Trial notebook: a 68-residue minibinder against a YbaB/EbfC family nucleoid-associated protein from Nocardia

The target is a YbaB/EbfC family nucleoid-associated protein from Nocardia; the sequence shown may be one domain of it.

Target sequence: MESLGREDLSSADDGVREQIDQVAAALGEQQTRLAEVHQQLDAVRCTAGSADGLVQVTVDATGVLTEVRFGAGARRTSLDQLGTAVAAASREASQRARARTWELMASFSQTAGLVPGPPSFGSALQNTSLAE

Starting binder, the first template: SEIEELVREAMRALGRFAADLYRVLKTVFKALDVPPEDREAAYRVADRRADEIRDVLREFMREARRRR

Predicted complex (target, then binder):
């Protein structure tokens, strides 16, 4: 395996061009997958209700309330009890949103072998996430 | 030159990818309530990787200019 002092510039340029194109293509592919994950995260809506059916709460991926609905019997329930029910439903809905976010990131991590990172981002994730 | 243009295109692609990655990470860190120090560690890893790719692209640019 000898080191050459000089090579044909046309041939060397073709190899460099291909390497640069491969880097750009890999980044483009991963950007497309990131855009899909971002869209899925933006669309996350998780709903939980109280056991008595008096309250339903919906949150986004970050746990921010997007909707609260009260059932027919809510008018006969004290505001303190309704407040407690809303708080409990919000915690449960947020737990569901957290689980969904985890699922989305796990799915992305399994396909992230195309992400530019230490030799293979996908191999690193396979060695850690699936072992648990 | 053509190689210089290709390097610039790859640099732009790296910039777009990094921006999207940081945006997704921000949402995920908030959704999962990730502790601040773990967020900083993850950002440092992402930054280091982007810098490694950028350094490779800069070497291609320097090589292309040296051959002129």
């Amino acid at each position: 395996m000898e080191s050459l002092g000089r090579e044909d510039l046309s041939s060397a340029d073709d190899g460099v061009r291909e390497q640069i194109d491969q880097v750009a293509a890999a980044l483009g592919e991963q950007q497309t997958r990131l855009a899909e994950v971002h869209q899925q995260l933006d669309a996350v809506r998780c709903t939980a209700g109280s056991a008595d059916g008096l309250v339903q709460v919906t949150v986004d991926a970050t746990g921010v309330l997007t909707e609260v609905r009260f059932g027919a019997g809510a008018r006969r329930t004290s505001l303190d009890q309704l407040g407690t029910a809303v708080a409990a439903a919000s915690r449960e809905a947020s737990q569901r949103a957290r689980a969904r976010t985890w699922e989305l990131m796990a799915s992305f991590s399994q396909t992230a072998g195309l992400v530019p990172g230490p030799p293979s981002f996908g191999s690193a994730l396979q060695n850690t996430s699936l072992a648990e | 030159s053509e190689i210089e243009e290709l390097v610039r295109e790859a640099m732009r692609a790296l910039g777009r990818f990094a921006a999207d990655l940081y945006r997704v990470l921000k949402t995920v860190f908030k959704a999962l309530d990730v502790p601040p120090e773990d967020r900083e560690a993850a950002y440092r890893v992402a930054d280091r990787r982007a810098d490694e790719i950028r350094d490779v692209l800069r070497e291609f640019m320097r090589e292309a200019r040296r051959r002129r």

Everything here, structures and outcomes alike, is computed from a model's judgement of the interface, and nothing has been measured.

Trial 1. Valine in place of Glu2, isoleucine in place of Val24 and asparagine in place of Arg67 in the binder are expected to lower affinity for the target. In the template, Glu2 on helix 1 forms a salt bridge with the target's Arg17, and Arg67 on helix 2 forms one with its Asp13. Val2 only grazes Arg17 and Asn67 finds no lasting partner. Ile24 keeps Leu34, His38 and Met105 and adds Val37. The likely cause is the loss of two charge pairs, though the mutations are not separated. The template stays.

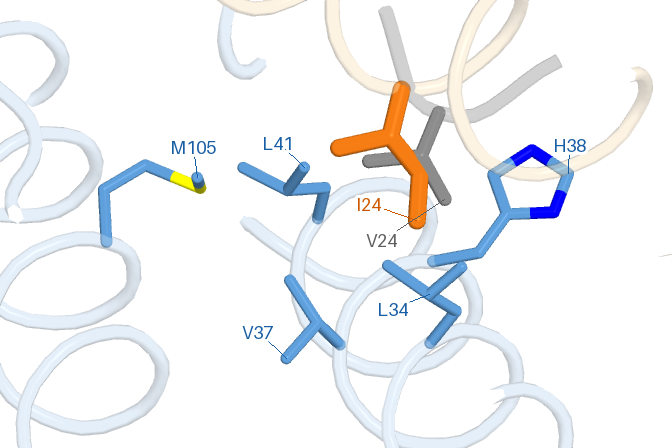
Isoleucine in place of Val24, with the target's Leu34, Val37, His38, Leu41 and Met105; the old side chain is gray, the new one orange and the target's residues blue. Only one of the repeated predictions is pictured each time, with dashes for its possible hydrogen bonds; some don't hold up in repeat predictions, and the text doesn't count them.

Trial 2. Binding to the target is what is examined for the variant with tryptophan in place of Phe17 and lysine in place of Val24, and the predicted result is a large loss relative to the template. Phe17, mid-helix 1, lies against the target's Leu27, Gln30, Gln31, Leu34 and Pro116; Val24 meets Leu34, His38 and Met105. The model cannot place either new side chain dependably, so no new contacts can be compared. A charged lysine probably suits the apolar surroundings of Val24 poorly, but tryptophan's share is unknown. The template stays.

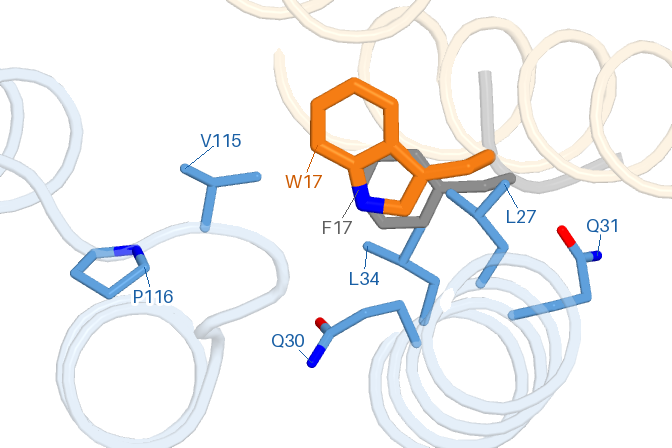
Tryptophan in place of Phe17, with the target's Leu27, Gln30, Gln31, Leu34, Val115 and Pro116.

Trial 3. Serine in place of Phe17, phenylalanine in place of Leu21 and serine in place of Thr27 leave the binder's predicted hold on the target much looser than the template's. All three positions are on helix 1. Phe17 covers the target's Leu27 to Leu34 stretch and Pro116, Leu21 rests on Leu34, and Thr27 on Leu41. Again the new side chains have no reliable placement. Serine is small and polar, so it probably cannot replace the apolar bulk of Phe17; the other two mutations may add to the loss. The template stays.

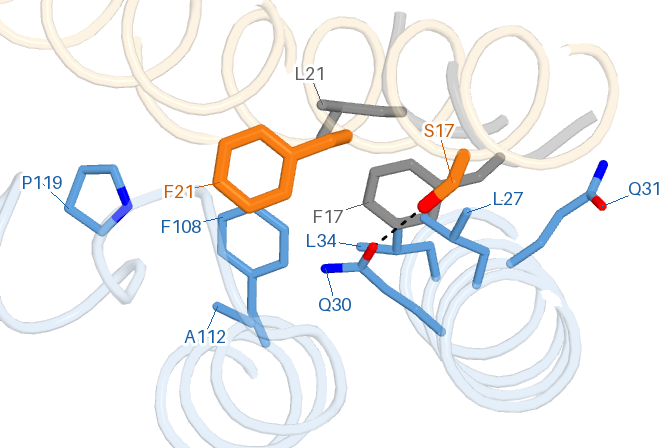
Serine in place of Phe17 and phenylalanine in place of Leu21, with the target's Leu27, Gln30, Gln31, Leu34, Phe108, Ala112 and Pro119.

Trial 4. The computed verdict on leucine in place of Arg23, serine in place of Val24 and glutamine in place of Arg49 is reduced binding. On helix 1, Arg23 touches the target's His38, a contact Leu23 does not hold. Ser24 gains a hydrogen bond to His38 but gives up Leu34 and Met105. On helix 2, Arg49 sits on Pro116 and Gly117, whereas Gln49 only brushes residues 118 to 121. Val34 picks up Leu130. One hydrogen bond probably does not repay the apolar contact lost at position 24. The template stays.

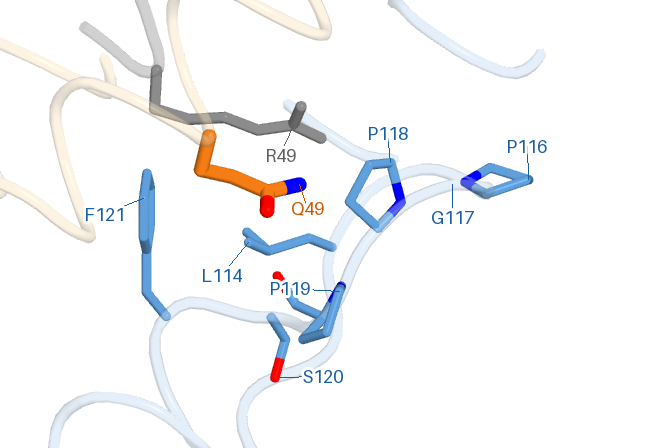
Glutamine in place of Arg49, with the target's Leu114, Pro116, Gly117, Pro118, Pro119, Ser120 and Phe121.

Trial 5. Valine in place of Leu14, arginine in place of Lys30 and leucine in place of Arg49 in the binder, when compared with the template, produce looser binding in the model. Val14 still meets the target's Leu27 and Arg30 still meets Thr62, both from helix 1. Leu49 exchanges Pro116 and Gly117 for Phe121, and the whole binder settles differently. Valine offers less apolar surface than leucine, which may matter at Leu27, but the contacts alone do not settle the cause. The template stays.

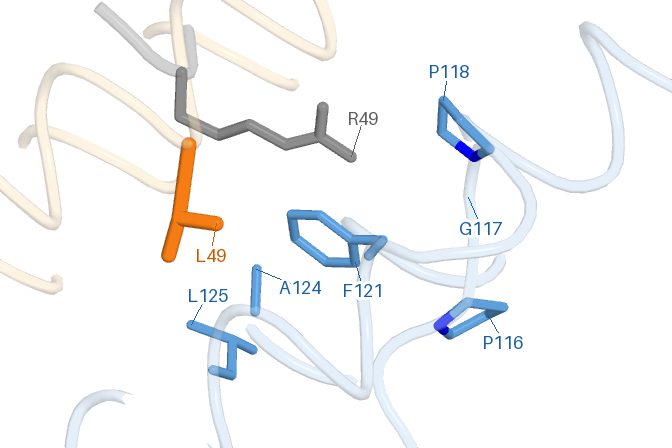
Leucine in place of Arg49, with the target's Pro116, Gly117, Pro118, Phe121, Ala124 and Leu125.

Trial 6. Isoleucine in place of Val7, phenylalanine in place of Arg23 and threonine in place of Lys30 in the binder are expected to lower affinity for the target. All lie on helix 1. Ile7 keeps the target's Ile20 and Thr30 keeps Thr62, while Phe23 has only a slight touch on His38 where Arg23 had a firm one. The weakened contact at His38 is the visible change and may contribute, though the three mutations arrive together. The template stays.

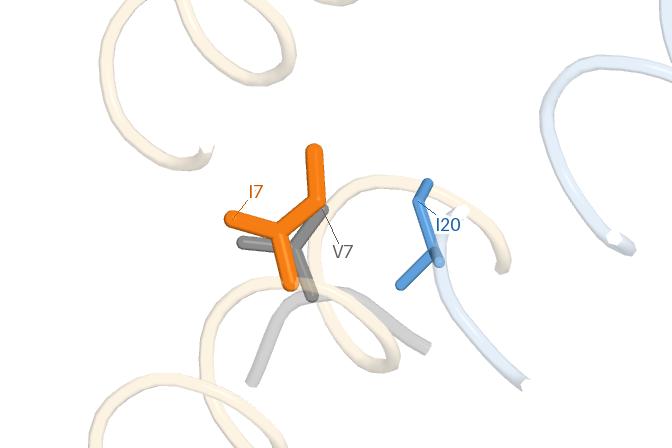
Isoleucine in place of Val7, with the target's Ile20.

Trial 7. Binding to the target is what is examined for the variant with valine in place of Leu6, glutamine in place of Val7 and lysine in place of Arg49, and the predicted result is rough parity with the template. Val6 holds the target's Arg17 and Ile20, Gln7 scarcely reaches Ile20, and Lys49 has no stable contact. The salt bridge from Arg67 to Asp13 disappears. In exchange, Leu57 reaches Ile20 and Val23, and Ala64 reaches Val16. These apolar gains from helix 2 may offset the losses. With no gain to carry forward, the template stays.

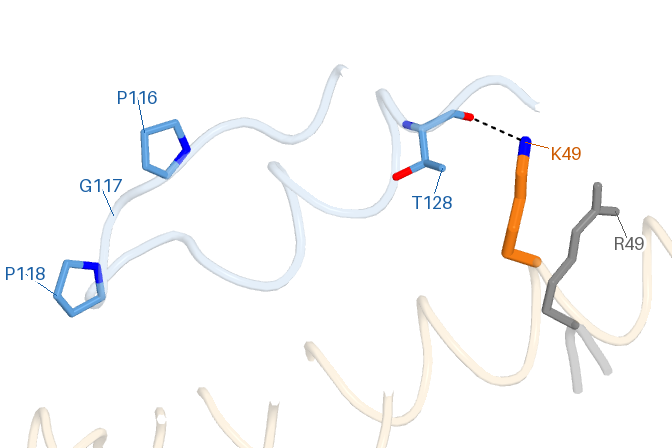
Lysine in place of Arg49, with the target's Pro116, Gly117, Pro118 and Thr128.

Trial 8. Methionine in place of Leu6, glutamate in place of Arg16 and phenylalanine in place of Lys30 leave the binder's predicted hold on the target looser than the template's. Met6 keeps the target's Arg17 and Ile20, Phe30 keeps Thr62, and position 16 grazes Gln31 before and after. All three sit on helix 1, and their listed contacts are unchanged, so they do not explain the loss. The template stays.

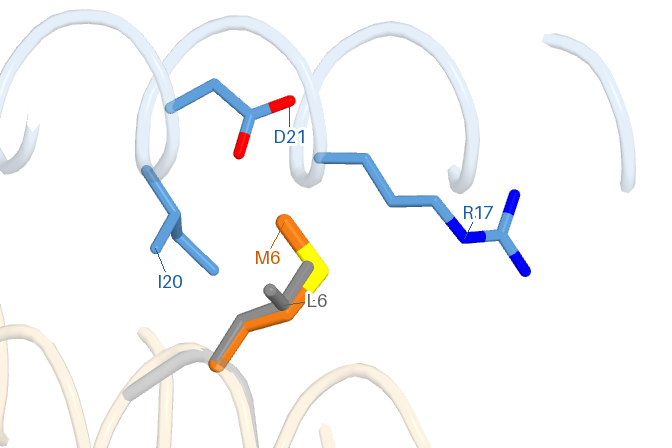
Methionine in place of Leu6, the old binder laid onto the new pose, with the target's Arg17, Ile20 and Asp21.

Trial 9. The computed verdict on phenylalanine in place of Leu14, alanine in place of Lys30 and phenylalanine in place of Leu32 is strongly reduced binding. Phe14 stays on the target's Leu27 and Ala30 on Thr62. Near the end of helix 1, Phe32 keeps Arg98 but swaps Thr101 for Trp102. The binder shifts; Arg16 gains Gln31 and Val24 gains Leu41, while Val28 loses Thr101. Bulkier aromatic rings may not fit where leucines sat, but the contact list does not prove it. The template stays.

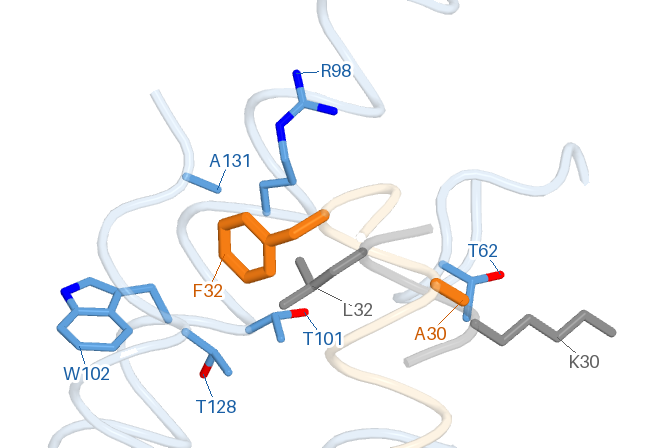
Phenylalanine in place of Leu32 and alanine in place of Lys30, with the target's Thr62, Arg98, Thr101, Trp102, Thr128 and Ala131.

Trial 10. Valine in place of Leu21 and serine in place of Arg49 in the binder, when compared with the template, produce looser binding in the model. Val21, on helix 1, still meets the target's Leu34. On helix 2, Ser49 leaves Pro116 and Gly117 and has only a glancing touch on Pro119, and the pose moves. Serine is probably too short to replace arginine's reach, though the smaller side chain at position 21 may also count. The template stays.

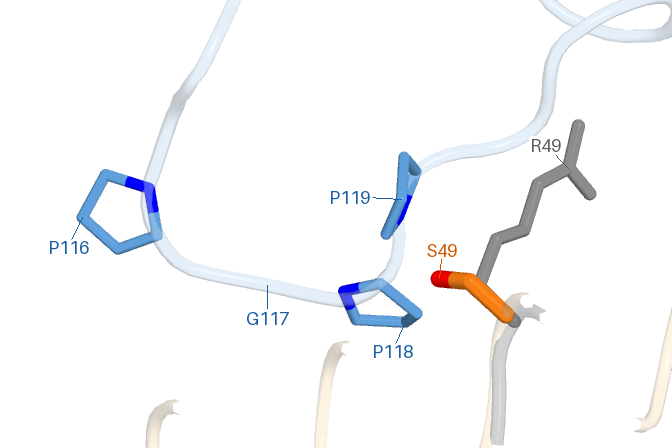
Serine in place of Arg49, with the target's Pro116, Gly117, Pro118 and Pro119.

Trial 11. Phenylalanine in place of Leu6 and methionine in place of Arg23 in the binder are expected to lower affinity for the target. Both are on helix 1, and both keep their partners: Phe6 the target's Arg17 and Ile20, Met23 its His38. The contacts therefore do not explain the result. Losing the positive charge at position 23 is one possible factor. The template stays.

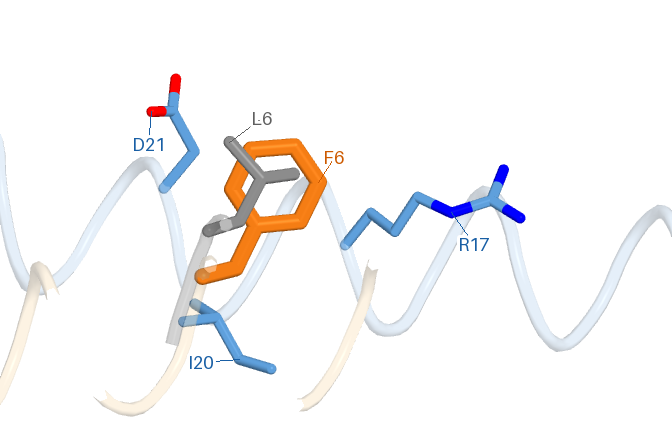
Phenylalanine in place of Leu6, with the target's Arg17, Ile20 and Asp21.

Trial 12. Binding to the target is what is examined for the variant with aspartate in place of Glu2, aspartate in place of Ala13 and phenylalanine in place of Arg23, and the predicted result is a loss relative to the template. Asp2 keeps the salt bridge with the target's Arg17 but not the wider packing, and Phe23 still meets His38. Asp13 drops Ala13's contact with Leu27, while Arg67 gains Ala12. A charged side chain facing apolar Leu27 is a plausible cause. The template stays.

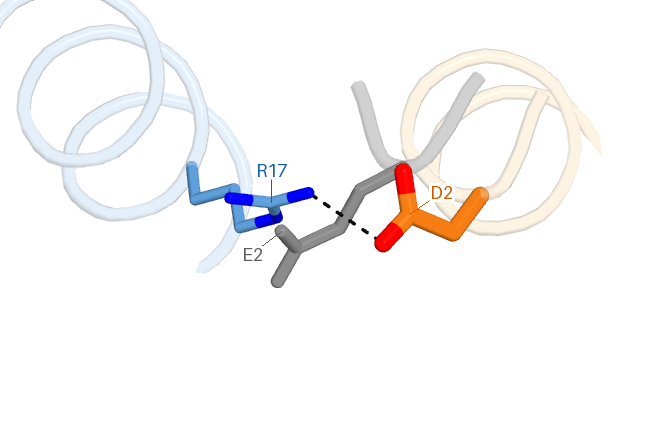
Aspartate in place of Glu2, with the target's Arg17.

Trial 13. Methionine in place of Asp20 and isoleucine in place of Arg49 leave the binder's predicted hold on the target tighter than the template's. On helix 1, Asp20 has a hydrogen bond to the target's Gln31 and touches Leu34; Met20 gives up the bond and covers Leu34, Ala35 and His38. Ile49 leaves Pro116 and Gly117 and just grazes Leu125, and Val28 loses Thr101. The broader apolar contact of Met20 probably helps, though the pair is not separated. This variant becomes the template.

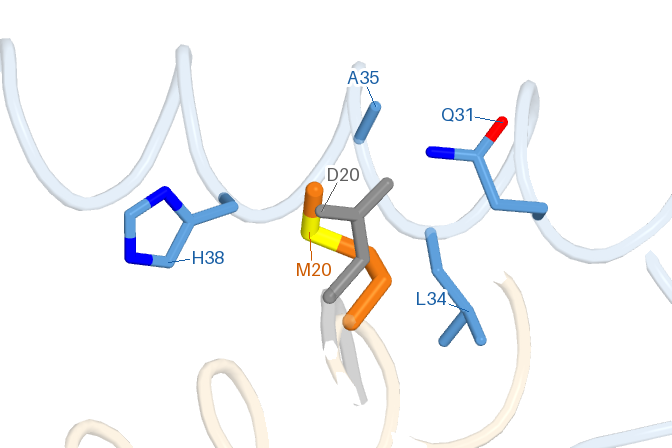
Methionine in place of Asp20, with the target's Gln31, Leu34, Ala35 and His38.

Trial 14. The computed verdict on arginine in place of Glu2 and tyrosine in place of Arg23 is reduced binding. Arg2 faces the target's Arg17 with like charge, and the salt bridge gives way to a faint touch. Tyr23 likewise only skims His38. Leu21 gains Phe121. Repulsion between the two arginines is a reasonable inference, with the change at position 23 a possible contributor. The template from trial 13 stays.

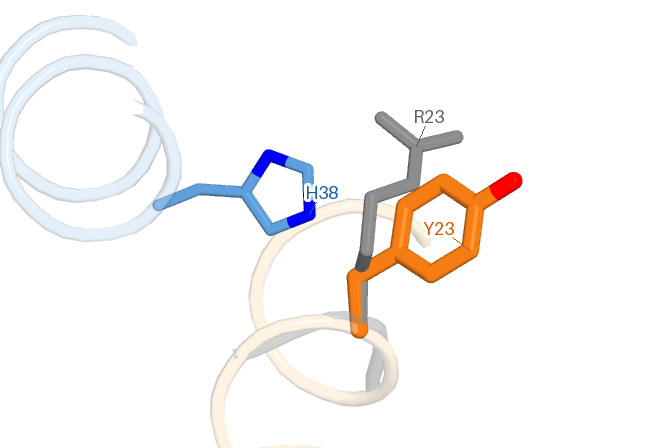
Tyrosine in place of Arg23, with the target's His38.

Trial 15. Isoleucine in place of Thr27, isoleucine in place of Ala42 and alanine in place of Val45 in the binder, when compared with the template, produce tighter binding in the model. Ile27, on helix 1, keeps the target's Leu41. On helix 2, Ala42 touches nothing steadily, whereas Ile42 reaches Thr128 and Leu130; Ala45 gives up Val45's contact with Leu125. Leu6 also gains Ile20. The added apolar surface at positions 27 and 42 probably outweighs the loss at 45. This variant becomes the template.

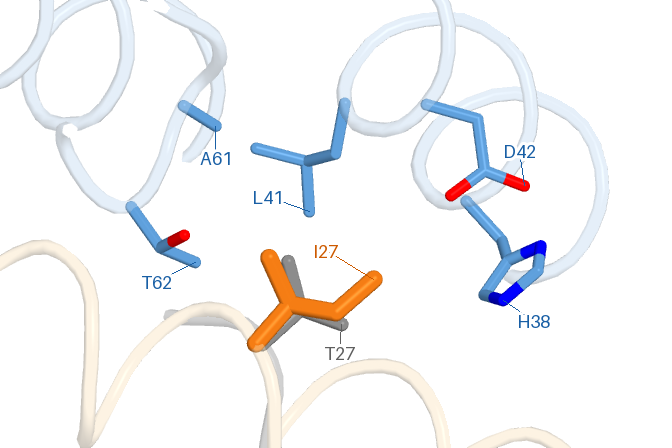
Isoleucine in place of Thr27, with the target's His38, Leu41, Asp42, Ala61 and Thr62.

Trial 16. Tyrosine in place of Val28, glutamate in place of Ala31 and glutamine in place of Leu32 in the binder are expected to lower affinity for the target by a large margin. Tyr28 trades Met105 for His38, Leu41, Ala61 and Thr62. Glu31 loses Thr101, and Gln32 loses Arg98, Thr101 and Trp102. Phe17 and Phe29 gain contacts, but Ile27 loses Leu41. Polar side chains at 31 and 32 probably cannot replace the apolar contact given up there. The template from trial 15 stays.

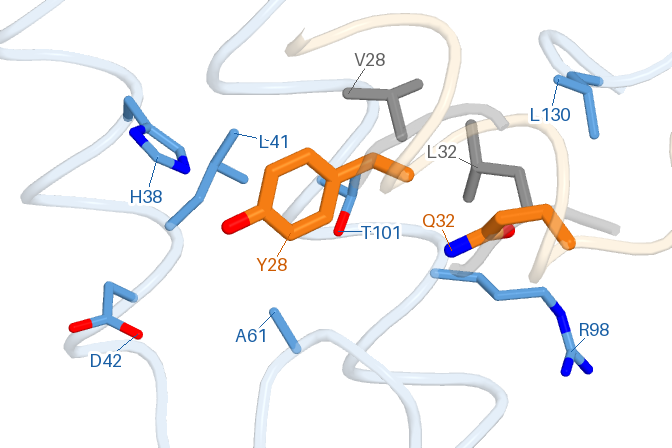
Tyrosine in place of Val28 and glutamine in place of Leu32, with the target's His38, Leu41, Asp42, Ala61, Arg98, Thr101 and Leu130.

The best design overall is therefore the trial 15 variant, with a large predicted gain over the starting binder. It carries Met20, Ile27, Ile42, Ala45 and Ile49.

Final binder: SEIEELVREAMRALGRFAAMLYRVLKIVFKALDVPPEDREAIYRAADRIADEIRDVLREFMREARRRR

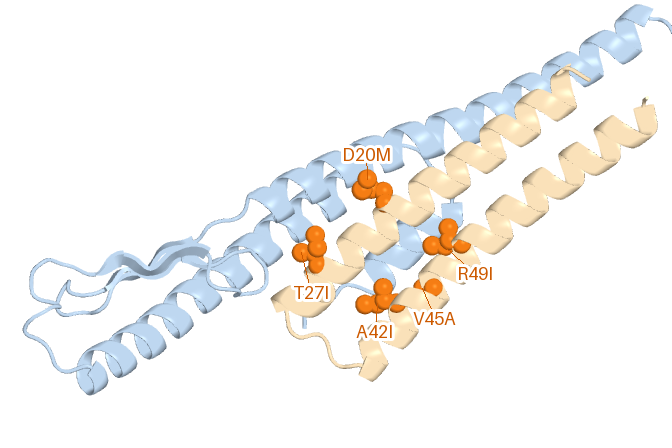
The whole final complex, target pale blue and binder pale orange, with the side chains that differ from the start as orange spheres.

What this target wants from a binder, as far as the predictions go, is a long apolar face on helix 1 with charge at its edges. Leu6, Val7, Leu14, Phe17, Leu21, Val24, Val28 and Leu32 line the target's apolar side chains from Ile20 to Met105. Phe17 looks the most demanding, since both replacements come with large losses, and polar or charged side chains at 24, 31 and 32 also appear only in losing variants. More bulk is not a safe substitute: phenylalanine at 6, 14, 21 or 32 never accompanies a gain.

Apolar side chains are favored at 20, 27 and 42, though each arrives with other mutations. At the edges, the predictions favor Glu2 facing the target's Arg17, Arg67 facing its Asp13, and Arg23 beside His38; every replacement of Glu2 or Arg23 falls in a losing variant, never alone. The Arg67 salt bridge is less decisive, as its loss in trial 7 comes with parity. Position 49 tolerates change, and its best side chain stays unsettled. What to avoid is charge against Leu27, like charge against Arg17, and small polar side chains where the apolar face needs bulk.